Sequence variants of a minibinder against a Spirochaetota CRP

The starting design was a 64-residue minibinder of two helices joined by a loop, lying against helices and strands of its target, the cAMP-activated global transcriptional regulator CRP from unclassified Spirochaetota.

Target sequence: MNLKKRKIEKLIPIIKEKIKEISFFEEYQNDEAILKQIIDLCELKTFKKGQTLIKEGDTGDELFIIINGTIDILKNTLQNQTYLVTTLSAENGGVYVGELALIDEDRRSATVVAKSQCHCLVLKRDDFVKFGDQHPSIGLHITRSIARQLSQKLRKTNTDVITLFSALVEEISSES

Starting design: HETGEEWVERVKRKLEKKAADFLKRKAEESSEADALYLTTYHEKAEQILVALHAYLVEQARRAQ

Folding the sequences together gives this model.
């Protein structure tokens, strides 16, 4: 048994708990056999505090599921300044980044850095596509779940940006 | 008596605070799985603030 396979086996209880919390696997949260197949597609990677999972601007083909640990999401401004978008902890629920890579080639929109040591399941797009070709019903359901989430986020983002703009214009008007 | 430059800076700071509060609220409302979508809010907020700052500068110039 290689070391990578042994590490997965030691973490399996934690991995099973966390993968059930990932929204686009929700339909299978009570199907241990399917969840095991999905876990088996993934590679377990460990990131030390300060290591980069995703670098803004790179082209990515990997989804990262955070099994434990905390990550920071960082964004560069147009003036080349870096700011913290948010901090996420797997302690508080299912955390994943980079799911767009499963659908299409993904130019990364932000940098993701380990704030603490993190163990992650890493799923490559090609492995997900091949799995979906071999298991069309599962591949379709997961892809549809991702599509629904993207659709919802697009509509909400459009509305929220208009709300922000209107609020800022109103602030200017109150200063006249 | 506030100068045009002082007015622009004061209003710019108010807009920046209001945008920061909005961004904080969006981060708190989002599920942890959606963190990368928060970058869109930050990009749009930055674009809006740049445009409104330019507007404030022009308004102060015209008032002179």
């Amino acid at each position: 048994m290689n070391l990578k396979k042994r590490k997965i086996e030691k973490l399996i209880p934690i991995i099973k708990e966390k993968i059930k919390e990932i929204s686009f696997f929700e339909e299978y949260q009570n199907d241990e056999a399917i969840l095991k197949q999905i876990i088996d597609l993934c590679e377990l990677k460990t990131f030390k505090k300060g290591q980069t999972l995703i670098k803004e601007g790179d082209t990515g083909d990997e989804l990262f599921i955070i099994i434990n640990g905390t990550i920071d999401i960082l964004k560069n401004t147009l003036q080349n300044q870096t700011y913290l978008v948010t901090t996420l902890s797997a302690e508080n629920g299912g955390v994943y980044v980079g799911e767009l890579a499963l659908i299409d080639e993904d130019r990364r929109s932000a940098t993701v850095v380990a704030k603490s040591q993190c163990h992650c399941l890493v799923l490559k797009r090609d492995d997900f596509v091949k799995f979906g070709d071999q298991h069309p019903s599962i591949g379709l359901h997961i892809t549809r779940s991702i599509a629904r989430q993207l659709s919802q986020k697009l509509r909400k983002t459009n509305t929220d940006v208009i709300t922000l703009f209107s609020a800022l214009v109103e602030e200017i008007s109150s200063e006249s | 008596h506030e100068t045009g430059e002082e007015w622009v800076e004061r209003v710019k700071r108010k807009l920046e605070k209001k945008a920061a509060d909005f961004l904080k609220r969006k981060a708190e409302e989002s599920s942890e799985a959606d963190a990368l979508y928060l970058t869109t809010y930050h990009e749009k907020a930055e674009q809006i603030l740049v445009a409104l700052h330019a507007y404030l500068v022009e308004q102060a110039r015209r008032a002179q």

Binder helix 1 ran along a target helix, with salt bridges from R10 and K14 to target E175 and from K26 to target D160. Helix 2 crossed the strands bearing target K75, Y83 and V85, then met the hydrophobic target residues F165, L168 and I172.

All structures and binding changes came from a structure prediction model, and none was measured. Each candidate was compared with the parent sequence, the best design at that point. Residues belong to the binder unless marked as the target's.

(1) K18M/F22L/L38K/E43S ranked far lower than the starting design. The candidate could not be placed reliably, leaving its new contacts unknown. Possible costs were removing the E43 salt bridge to target K75 and adding a charge where L38 had rested on target V85 and T86.

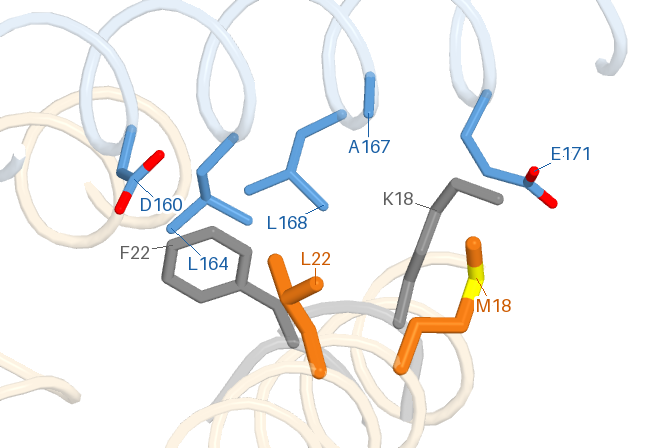
Overlay of K18M/F22L near target L164 and L168, with old side chains gray, new ones orange and target residues blue. The close-ups each come from a single predicted structure, whose polar contacts are dashed; the discussion ignores those that don't recur across predictions.

(2) H42D/E43W/E46M gave a large predicted loss. These helix 2 positions had supplied a hydrogen bond to target Y83, a salt bridge to target K75 and a hydrogen bond to the backbone of target L78. No dependable pose emerged, perhaps because all three polar contacts were disturbed together.

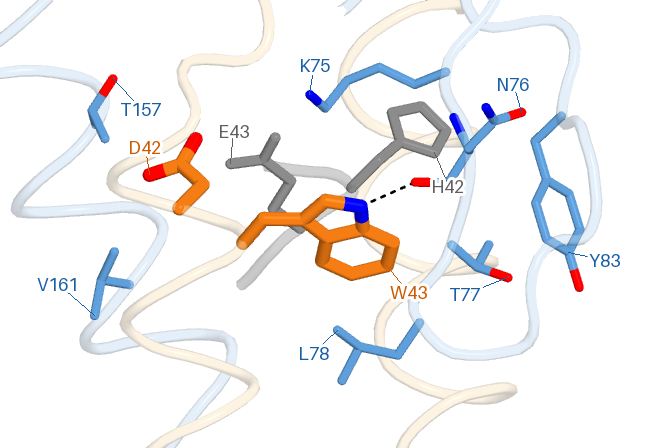
E43W/H42D near target K75 and Y83.

(3) With R10K/F22D/Y37V, predicted affinity fell sharply. The pose was uncertain. R10K kept its charge, but F22D put an acid where the ring had met target D160 and L164, and valine probably lacked the reach of Y37 toward target L150 and K153.

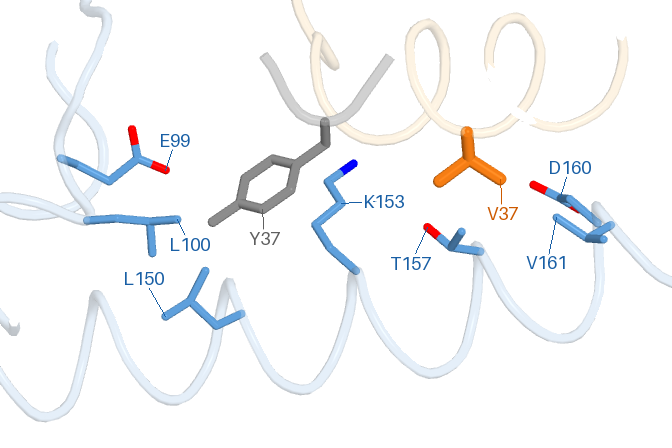
Overlay of Y37V near target L150 and K153.

(4) V11L/D34I/L56F came out far behind in the prediction. V11 had touched target E175 and L56 target I172, while D34 only grazed target Y96 and K153. Larger side chains may have crowded the interface, but without a reliable pose the cause remained unclear.

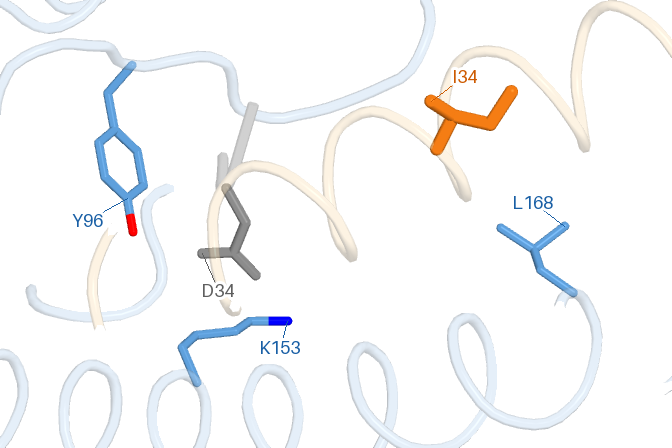
Overlay of D34I near target Y96 and K153.

(5) F22D/A35R/Y37V made the modelled interaction much weaker. The binder again found no settled position. Besides repeating two swaps from candidate 3, it put a long, charged arginine where the small A35 had sat against target I73, plausibly a poor match for that hydrophobic surface.

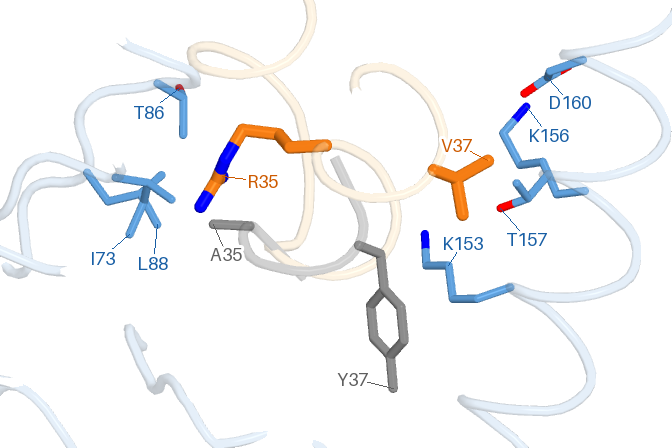
Overlay of Y37V/A35R near target I73 and K153.

(6) F22L/A33W/L38M ranked higher and became the parent sequence. L22 kept target L164 but left target D160, M38 kept only target T86, and W33 gave up target Y96 to brush target L88 and N92. Since these positions lost contacts, the gain may have arisen elsewhere: L36 reached target E99, and Y41 and I48 reached target L164, although other contacts lapsed.

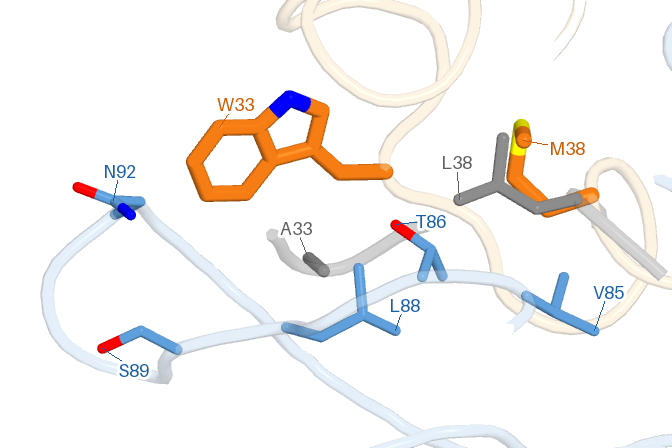
Overlay of A33W/L38M near target T86, L88 and N92.

(7) For K26Y/H42I/L49W, the predicted loss was large. No trustworthy pose was obtained. The swaps removed the charge paired with target D160, replaced the ring lying on target Y83 and V85, and added bulk near target L168, any of which could have contributed.

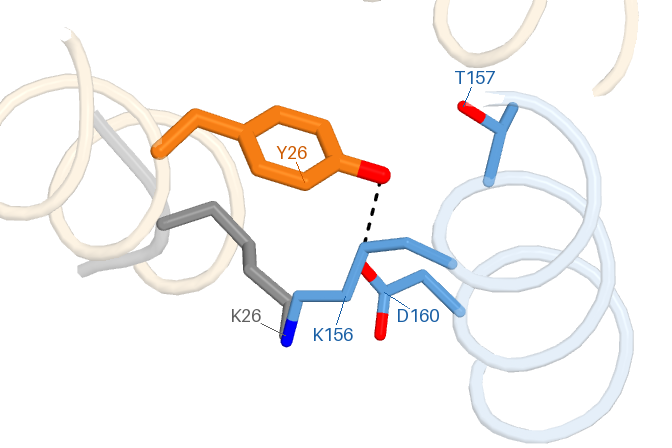
K26Y near target K156 and D160.

(8) K14D/L15Y/E46L ranked far below the parent sequence. Its placement was unresolved, but aspartate would be expected to repel target E175, the former salt-bridge partner of K14. Tyrosine may also have fitted poorly where L15 had nestled among target L168, E171 and I172.

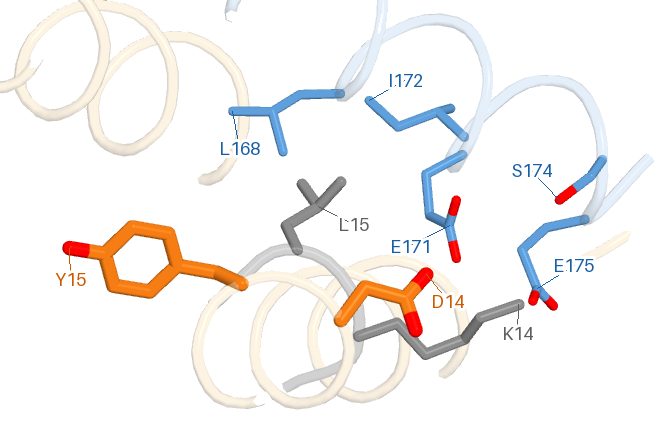
Overlay of L15Y/K14D near target L168, I172 and E175.

(9) Predicted affinity rose with W33G/M38L/Y41L, and all three swaps were carried forward. G33 shed a ring that had made little contact, L38 stayed on target T86, and L41 traded target L164 for target V161 while keeping target D160. The smaller residues may have let helix 2 settle, as Y37, T39 and T40 gained contacts with target D160, V85 and T157, respectively.

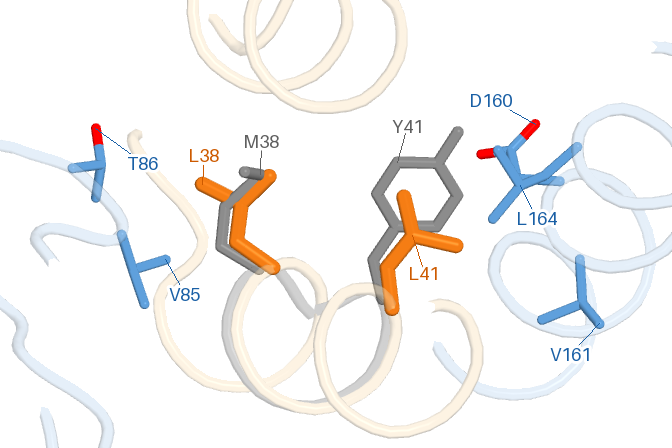
Y41L/M38L near target T86, D160 and V161.

(10) K18I/L22G/G33I/E43Q greatly weakened the modelled interaction. The new contacts could not be assigned. Glycine removed the side chain resting on target L164 and may have destabilized helix 1, while neutral glutamine could not preserve the salt bridge to target K75.

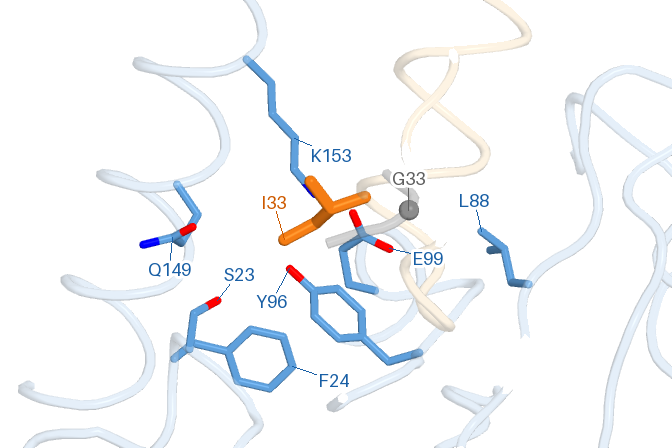
Overlay of G33I near target L88, Y96 and K153.

(11) K26E/L36F/L41I caused a steep fall in predicted affinity. E26 formed a salt bridge with target K156 but lay near the like charge of target D160, the former partner of K26. F36 exchanged target E99 for target L150. I41 kept the same partners, yet Y37 and T40 lost packing against target D160 and T157, suggesting a poorer fit as well as repulsion.

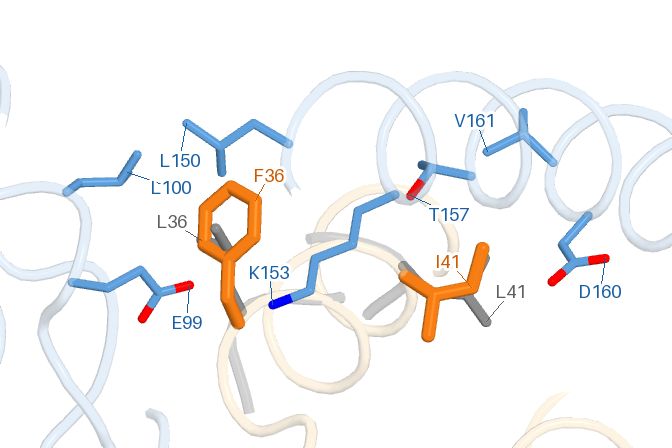
L36F/L41I near target L100, L150, D160 and V161.

(12) S31N/G33Y/T40N finished far behind in the prediction. T40 had leaned on target T157, whereas the two loop positions had scarcely met the target. No clear pose remained to explain the loss, and bulk at position 33 was not an obvious cause, given the tryptophan in candidate 6.

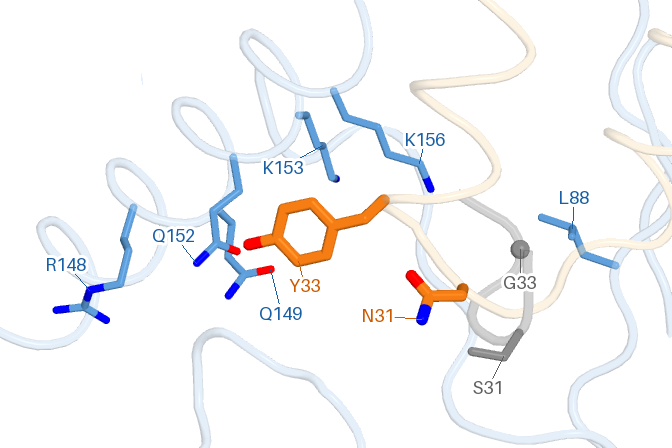
Overlay of G33Y/S31N near target L88 and K153.

(13) K26R/Y37E/L49I ranked lower. R26 preserved the salt bridge to target D160, and position 49 remained peripheral. The likelier cost was Y37E, which gave up a hydrogen bond to target D160 and packing against target K156 and T157, touching only target K153 instead.

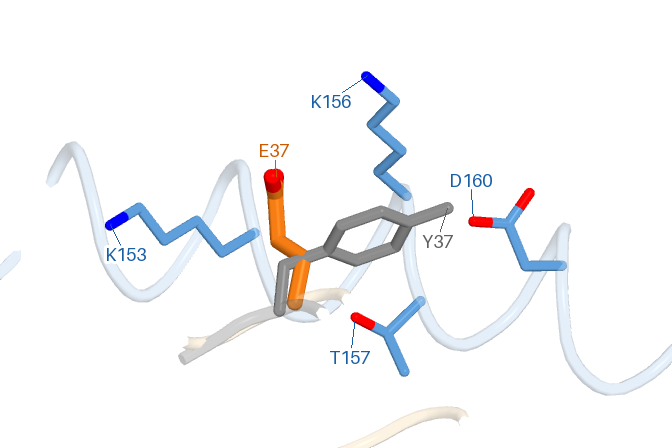
Y37E near target K153, K156, T157 and D160.

(14) E5A/K12R/L22F/E32G produced a predicted gain and became the parent sequence. The restored F22 ring spanned target D160, T163 and L164, where leucine had reached only the last. G32 formed a backbone-to-backbone hydrogen bond with target Y96, and the G33 backbone bonded to target K153, perhaps because glycine let the loop bend closer. Positions 5 and 12 made no lasting target contact, and no swap's contribution was isolated.

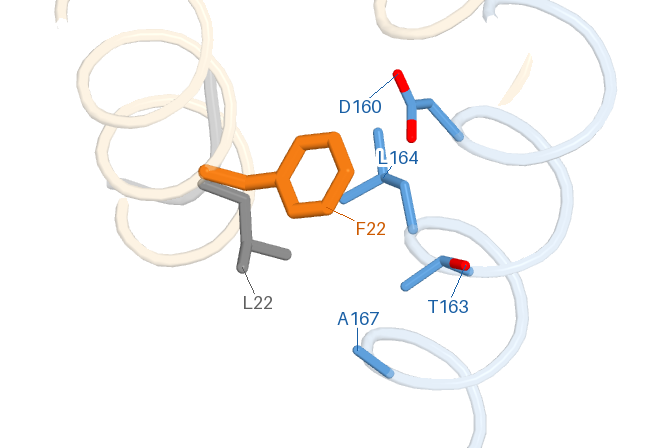
L22F near target D160, T163 and L164.

(15) With G33M/Y37R/L38K, the modelled interaction got weaker. K38 still touched target T86, and new salt bridges joined R37 to target D160 and D34 to target K153. These apparently did not offset the loss of the loop's backbone hydrogen bonds and of the tyrosine's packing against target T157.

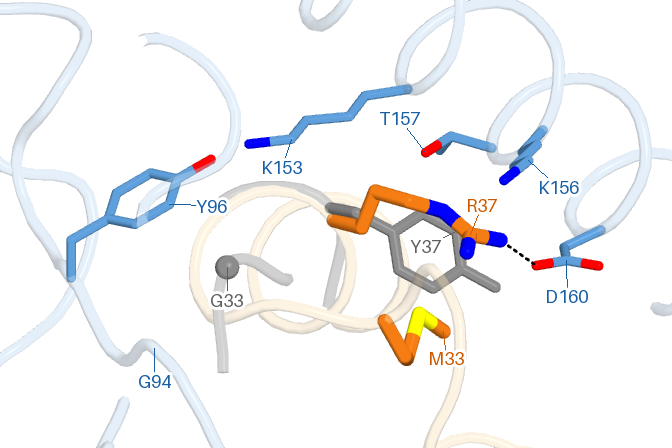
Y37R/G33M near target Y96, K153 and D160.

(16) R10E/K26S/L52S came out behind in the prediction. The salt bridges from R10 to target E175 and from K26 to target D160 disappeared. Small, polar S52 only skimmed target I172, where leucine had covered target L168 and I172, so each swap may have contributed.

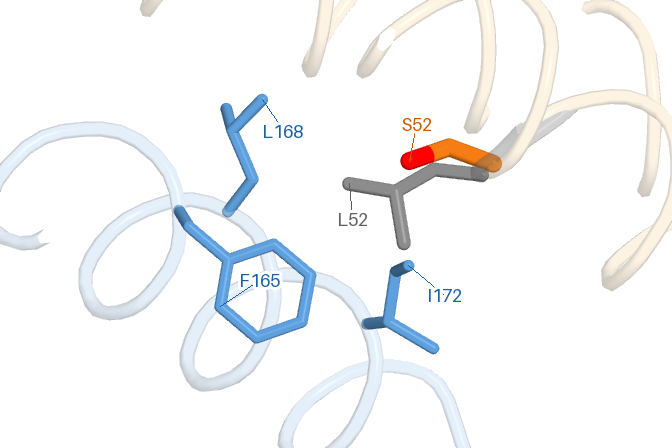
L52S near target F165, L168 and I172.

Candidate 14 was the best overall, ranking far above the start with a confidently predicted interface. Its net changes were E5A/K12R/E32G/A33G/Y41L, since positions 22 and 38 had reverted.

Final design: HETGAEWVERVRRKLEKKAADFLKRKAEESSGGDALYLTTLHEKAEQILVALHAYLVEQARRAQ

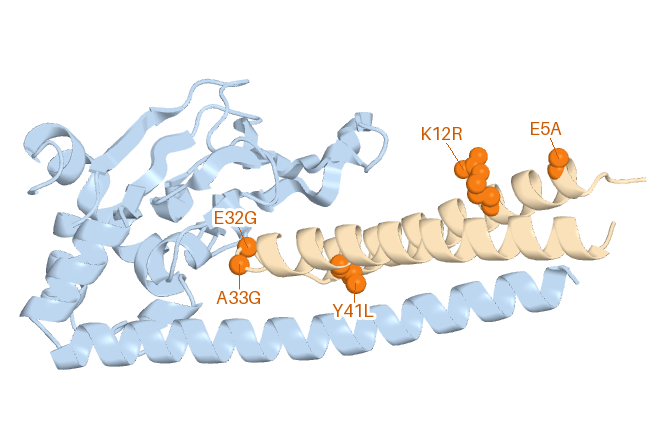
The final complex, with the target pale blue, the binder pale orange and side chains differing from the start as orange spheres.

Because swaps always came in groups, preferences at single positions were inferred. Along the target helix, the predictions favored positive residues at binder positions 10 and 14 facing target E175 and at 26 facing target D160. They also favored leucines at 15 and 52 against target L168 and I172, phenylalanine or leucine at 22 against target L164, and tyrosine at 37, which combined packing with a hydrogen bond to target D160. On the strands, they favored a small residue at 35, leucine or methionine at 38, histidine at 42 beside target Y83, and an acid at 43 opposite target K75. Glycines at 32 and 33 suited backbone bonding to target Y96 and K153. The predictions argued against acids facing target D160 or E175, lysine at 38, and small or polar replacements at hydrophobic positions 22 and 52.